Researcher: The target is a thioredoxin domain-containing protein from Neoptera, possibly just one domain of it, and the binder is a 64-residue minibinder.

Target sequence: MLKTSKIFGLRGIFSKSVSSTSASAKSFVIKDHYEFDKKVVNSDVPVIVNFHAEWCDPCKILTPLMETLLSDTKDVNLAVIDVDNNYDLVETFEVKAVPAVLAFRNGVVIDKFIGLIDNKVIEELINKLKVKQV

Starting binder: QFNMKYSYLYLLAARYIITKKYGIPTKNYSEEEFRKLFEENYEKFSEEDRQFMIDYVEEFKALQ

Backbone model:
Amino acid sequence: MLKTSKIFGLRGIFSKSVSSTSASAKSFVIKDHYEFDKKVVNSDVPVIVNFHAEWCDPCKILTPLMETLLSDTKDVNLAVIDVDNNYDLVETFEVKAVPAVLAFRNGVVIDKFIGLIDNKVIEELINKLKVKQV
Amino acid sequence: QFNMKYSYLYLLAARYIITKKYGIPTKNYSEEEFRKLFEENYEKFSEEDRQFMIDYVEEFKALQ
């Protein structure tokens, strides 16, 4: 009985063909969990996710900054999540304060920042997401 | 108990392994479809792959 040979059965279990849409370099608002799954988890490109709220004064600095920095960045998307409308995502990702930034690549979180971050941190994150595939 | 293993974070790690390690696409499964298949077949994953999923969730929770 070979432990590694049991993994080959996964192709029989997960047999759906790929039929995803091409990514677009966009900023978009996530309205619910289904949209998050489709546009972030199953995205063909890395996604930076910004959790914010209308009552969050530092968010008023960070969200526009991120939109600006990502507007010219190819192959990295920006998803904006209002914590007042997405309690399940806030709970799932343990977003304990806003603003928060999560970086998704290949459907997994590779970085998380709580609080305001500056241009250099955001630019380093973008570069990290674009270059590394391992 | 199983809540930790079946959290959404756990499913993200599972999708990652199936796609990146085994080259099997998972994008066309909704969360609900993927969760069902994953939960029904959890024991078919190797100990190494299950440990990766556990480690991923713990690493995520350590991000502060």

Where does the binder sit?

Modeller: Across the target's helical residues His33, Phe36, Asp37, Val41, Asn42 and Phe93, and strand residues Val108, Val109 and Lys112. It also meets the target's N-terminal stretch, around Phe14 and Lys16. All structures and outcomes here are computed by a structural model, so they are plausible but unconfirmed by measurement.

Researcher: What does the first round, Y29L+Y56F, do?

Modeller: It is predicted to be very damaging, leaving no reliable pose. The binder's loop Tyr29 hydrogen-bonds to the target's backbone at Ser15 and Lys16, and its helix 3 Tyr56 does so at Val109. Both swaps remove the hydroxyl, which may explain the loss.

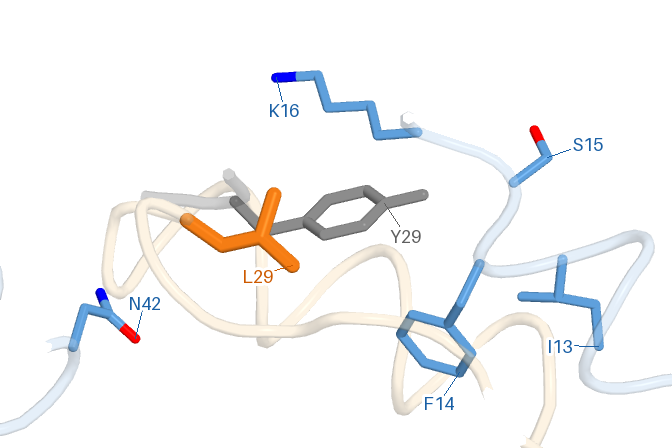
Y29L overlaid on the earlier pose near target Phe14 and Lys16, with the old side chain gray, the new orange and target residues blue. Throughout, dashed lines are the polar contacts of just the one model drawn; the discussion ignores those that don't recur across predictions.

Researcher: And L12E+K44R?

Modeller: Expect a far weaker binder, with no dependable placement. The binder's Leu12, in helix 1, rests against target Val41 and Phe93, where a charge is probably costly. Its Lys44 touches target Ile13, and arginine's share is unknown.

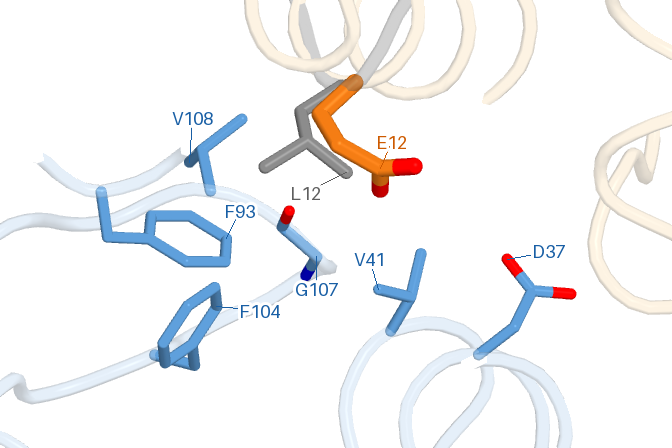
L12E overlaid on the earlier pose near target Val41 and Phe93.

Researcher: What about D49V+L63Y?

Modeller: The pair is predicted to be severely damaging, and docking becomes uncertain. The binder's Asp49, in helix 3, has no lasting target contact, while its Leu63 leans on target Lys112. Tyrosine may fit poorly there, but the contacts don't settle it.

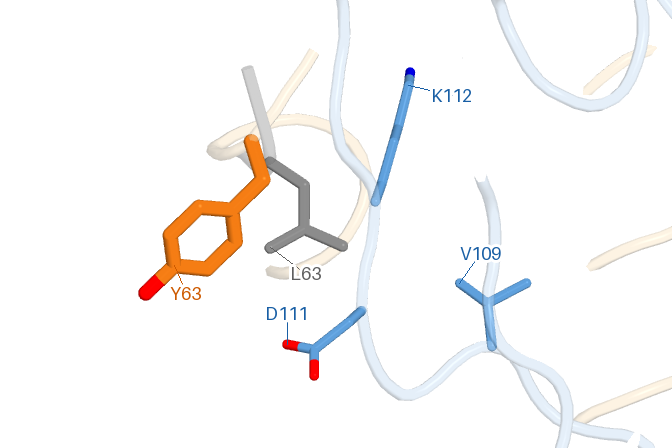
L63Y overlaid on the earlier pose near target Lys112.

Researcher: How does N28K+F60L fare?

Modeller: It is expected to bind far more weakly, without a settled pose. The binder's loop Asn28 hydrogen-bonds to target Lys16 and Ser17, and its helix 3 Phe60 covers target Phe93, Val109 and Lys112. Lysine may repel target Lys16, and leucine offers less surface.

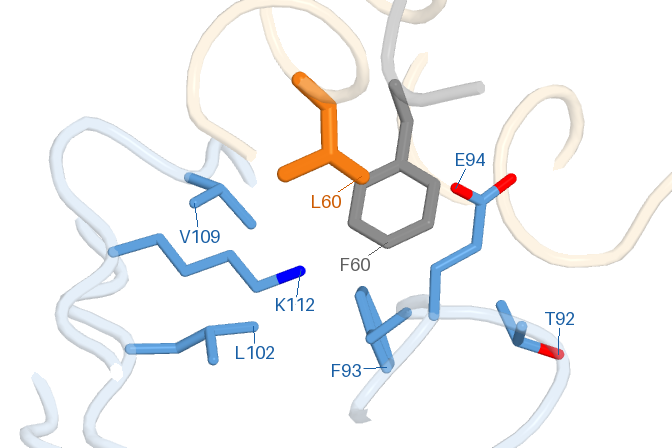
F60L near target Phe93, Val109 and Lys112.

Researcher: Next is L12F+Y29F.

Modeller: That is predicted to be highly damaging, and no clear complex forms. Phenylalanine could crowd the spot binder Leu12 fills beside target Val41, and at binder position 29 it lacks tyrosine's hydrogen-bonding hydroxyl.

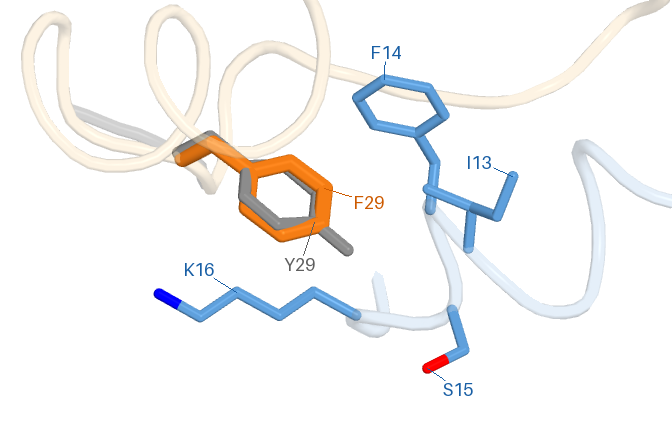
Y29F overlaid on the earlier pose near target Ser15 and Lys16.

Researcher: What happens with E31D+Y56I?

Modeller: A much weaker binder is expected, its position unresolved. The binder's Glu31, in helix 2, hydrogen-bonds to target His33, which the shorter aspartate may not reach. Isoleucine loses both Tyr56's ring against target Val108 and its bond to Val109.

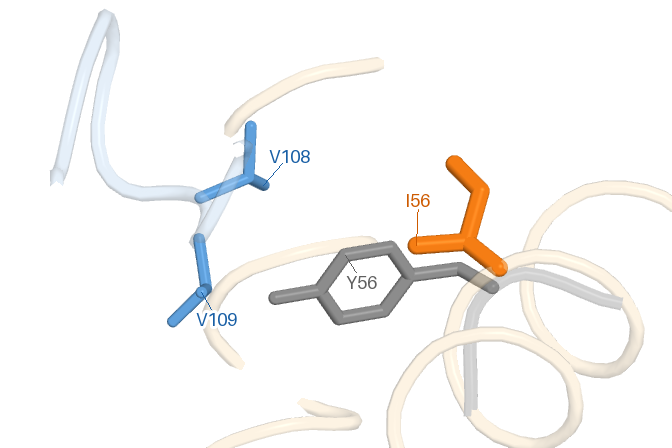
Y56I overlaid on the earlier pose near target Val108 and Val109.

Researcher: And K44E+F60E?

Modeller: This is predicted to be very damaging, with no trustworthy pose. Replacing binder Phe60 brings an acid to the target's nonpolar Phe93 and Val109, a likely mismatch. The charge reversal beside target Ile13 could also contribute.

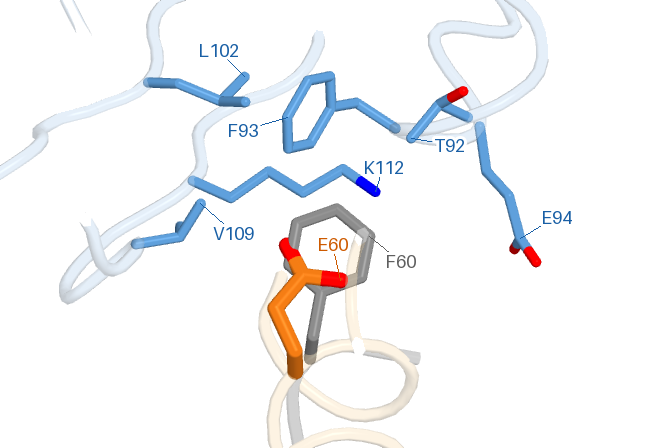
F60E near target Phe93, Val109 and Lys112.

Researcher: What comes of M4E+N28D?

Modeller: It is predicted to be advantageous and becomes the running best. The binder's Asp28 keeps the backbone bond to target Lys16 and trades Ser17 for hydrogen bonds to Ser19. Its Glu4, like Met4, makes no steady contact, but neighbouring Lys5 and Tyr6 now engage target Glu94. Binder Tyr8 loses target Phe36 and Val41. Neither swap can be credited alone.

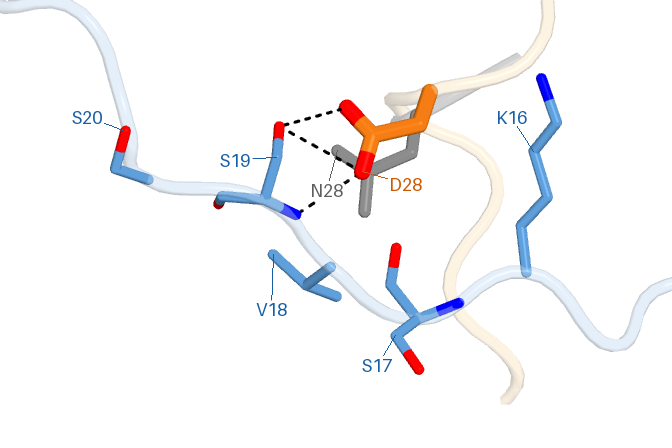
N28D near target Lys16, Ser17 and Ser19.

Researcher: From there, D28S+F60Y?

Modeller: Expect a far weaker binder than the running best. The binder's Ser28 stays with target Lys16 but gives up Ser19. Its Tyr60 adds a hydrogen bond to the backbone of target Phe93, which apparently cannot offset the other changes.

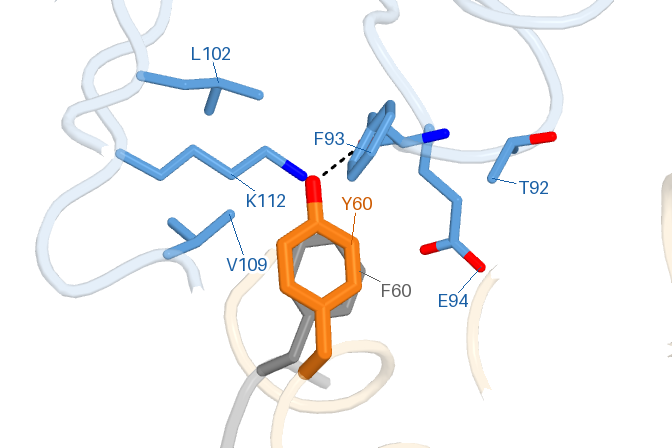
F60Y near target Phe93, Val109 and Lys112.

Researcher: What about K5L+Y8G?

Modeller: The prediction is severely damaging, with the pose in doubt. Leucine cannot keep binder Lys5's salt bridge to target Glu94. Glycine removes binder Tyr8's ring from target His33, Thr92 and Phe93, along with its bond to Asp37, and may loosen helix 1.

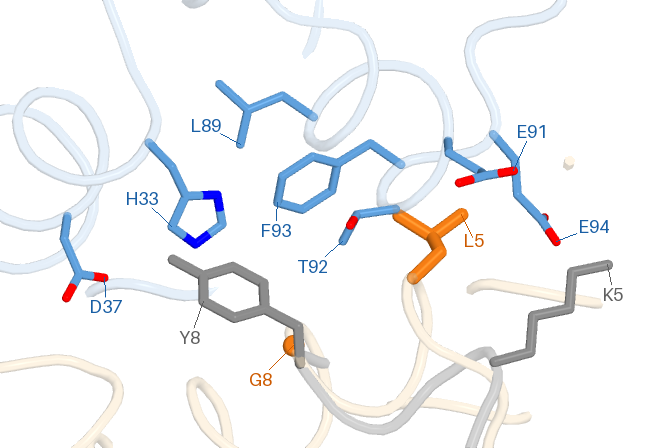
Y8G and K5L overlaid on the earlier pose near target His33, Phe93 and Glu94.

Researcher: And K27R+K44W?

Modeller: It is expected to bind much more weakly. The binder's loop Arg27 preserves lysine's salt bridge to target Asp44, but its Trp44 leaves target Lys6 and Ile13 for Phe8. The pose moves and binder Tyr8 loses its bond to target Asp37, perhaps because of tryptophan's bulk.

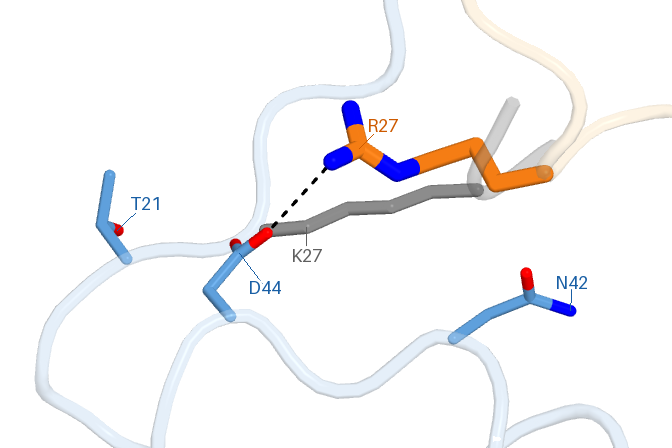
K27R near target Asn42 and Asp44.

Researcher: How about I18M+S30G?

Modeller: A stronger binder is expected, and it becomes the running best. In binder helix 1, Met18 drops isoleucine's contact with target Phe14, while loop Gly30, like serine, only grazes target Asp37. The pose shifts: binder Tyr8 regains target Phe36, Arg15 exchanges its Asp37 salt bridge for contact with Val41, and Lys27's backbone bonds to Asn42. The benefit may come from this reseating.

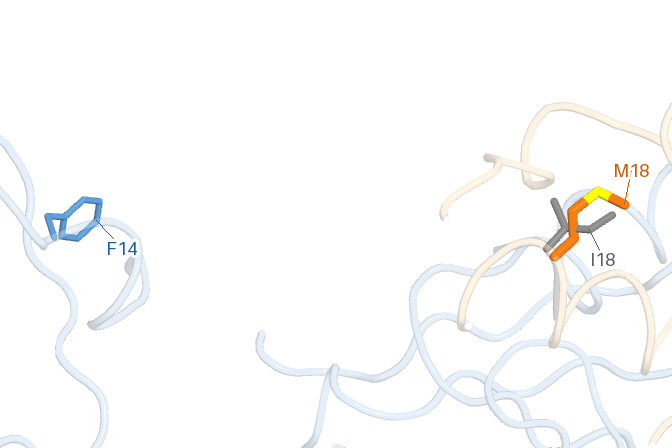
I18M near target Phe14.

Researcher: On that design, R15P+E31W?

Modeller: That is predicted to be highly damaging, with no convincing placement. Proline removes binder Arg15's contacts with target Val41 and Asn42 and probably distorts helix 1. Tryptophan replaces the acid that bonds to target His33.

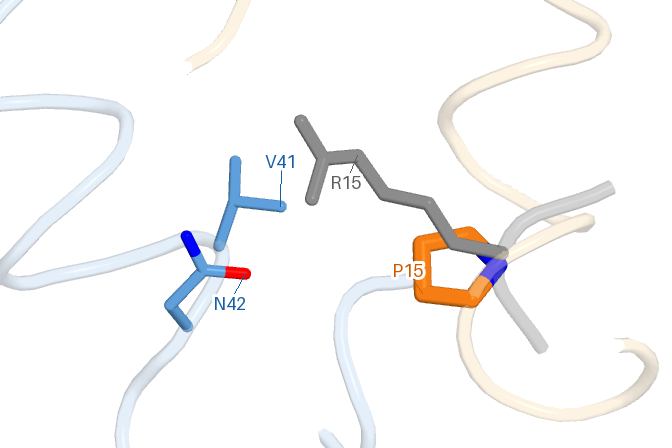
R15P overlaid on the earlier pose near target Val41 and Asn42.

Researcher: What does L12W+L63R do?

Modeller: Binding is expected to be far weaker, and the pose is unreliable. Tryptophan may be too large for binder Leu12's place against target Val41 and Phe93, while arginine brings a like charge toward target Lys112.

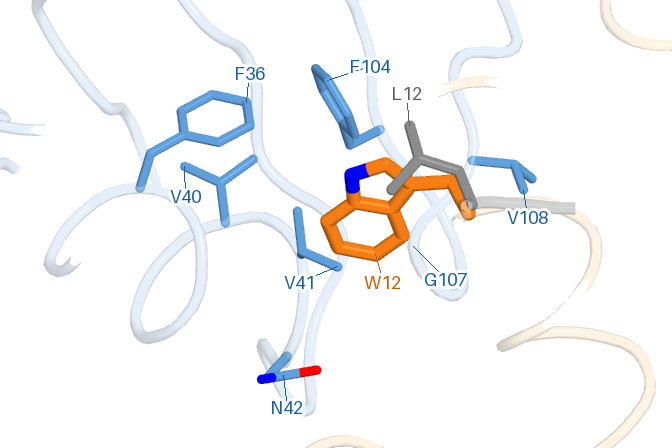
L12W overlaid on the earlier pose near target Phe36 and Val41.

Researcher: And K20I+F34I?

Modeller: The pair is predicted to be very damaging. The binder's helix 1 Ile20 still touches target Asn106, and position 34 in helix 2 has no steady contact either way. Yet the backbones of binder Lys27, Tyr29 and Glu31 lose their bonds to target Asn42 and Asp37, suggesting an indirect effect on the binder's shape.

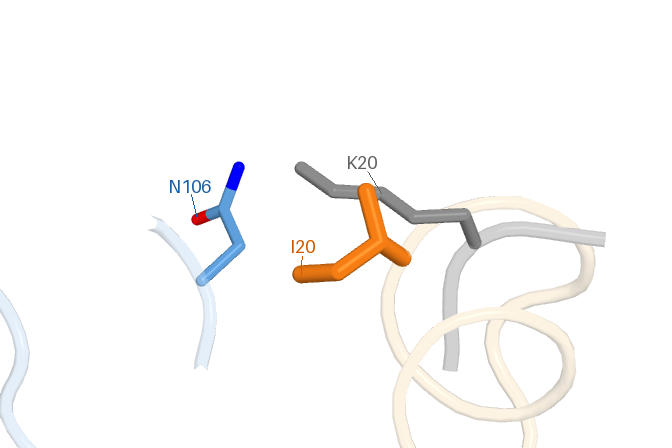
K20I near target Asn106.

Researcher: What about E31R+Q64Y?

Modeller: Expect a much weaker binder. The binder's Arg31 forms a salt bridge with target Asp37, and its terminal Tyr64 lies against target Lys112 and Ile114, where glutamine made little contact. But Glu31's bond to target His33 goes, and binder Tyr8 loses His33 and Phe36, possibly outweighing the gains.

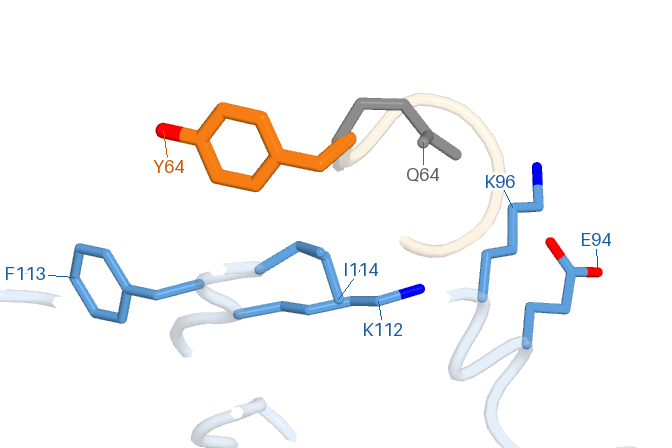
Q64Y near target Lys112 and Ile114.

Researcher: And K27Y+E31R?

Modeller: It is predicted to be severely damaging. The binder's Tyr27 reaches target Val41 but forfeits the Asp44 salt bridge. Arg31 again pairs with target Asp37, and binder Tyr8 again loses His33 and Phe36. That repetition hints that arginine disturbs Tyr8.

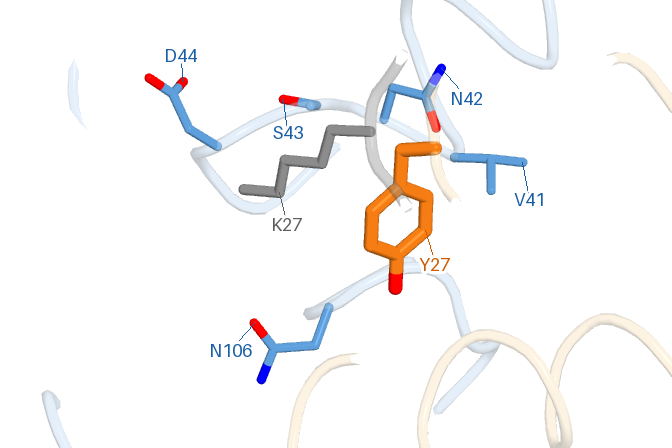
K27Y near target Val41, Asn42 and Asp44.

Researcher: How does R15Y+Q64D fare?

Modeller: A far weaker binder is expected, with no secure pose. Tyrosine may not reproduce binder Arg15's flexible reach over target Val41 to Asn42, and aspartate at the binder's tip adds negative charge near target Glu94.

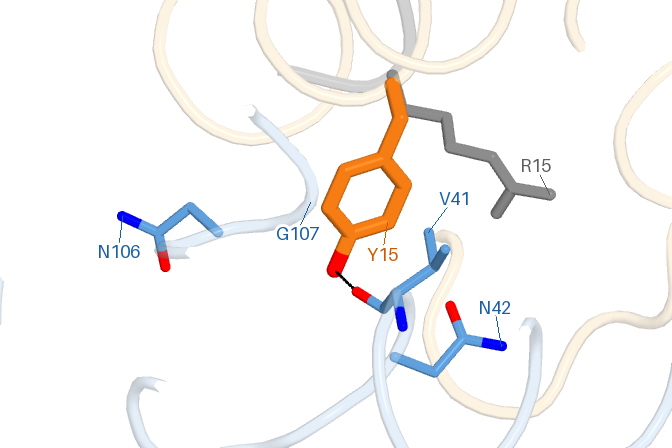
R15Y overlaid on the earlier pose near target Val41 and Asn42.

Researcher: Which design is best overall?

Modeller: The one carrying M4E+N28D+I18M+S30G. It has a confidently modelled interface and is expected to be a far stronger binder than the start.

Final binder: QFNEKYSYLYLLAARYIMTKKYGIPTKDYGEEEFRKLFEENYEKFSEEDRQFMIDYVEEFKALQ

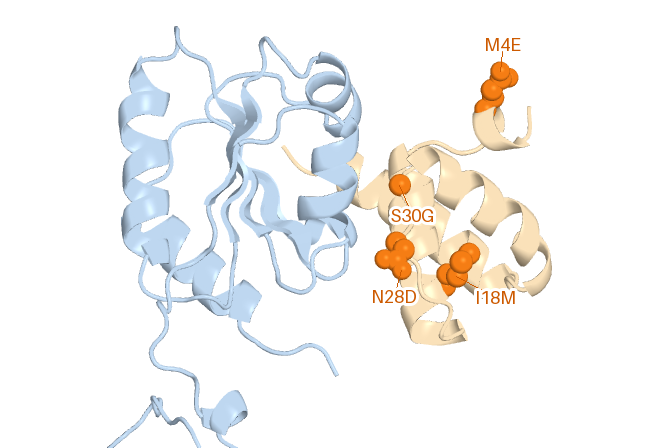
The final complex, with the target pale blue, the binder pale orange and side chains that differ from the start as orange spheres.

Researcher: So what does this target want?

Modeller: The predictions favor a nonpolar core around target Val41 and Phe93, supplied by the binder's Tyr8, Leu9, Leu12 and Phe60. Position 12 seems to need a medium aliphatic side chain, and position 60 a plain aromatic ring. The target's N-terminal stretch makes no steady contact in the final pose.

Around that core, they favor polar partners: binder Tyr8 for target Asp37, Arg15 for Asn42, Lys27 for Asp44, Glu31 for His33, Tyr56 for the Val109 backbone, and Lys61 for Glu94. Because every swap came paired, these individual preferences are inferences. The predictions argue against charge or extra bulk in the core, proline or glycine at helix 1's contact positions, removing the hydroxyls of binder Tyr29 and Tyr56, and adding contacts at the expense of Tyr8's fit.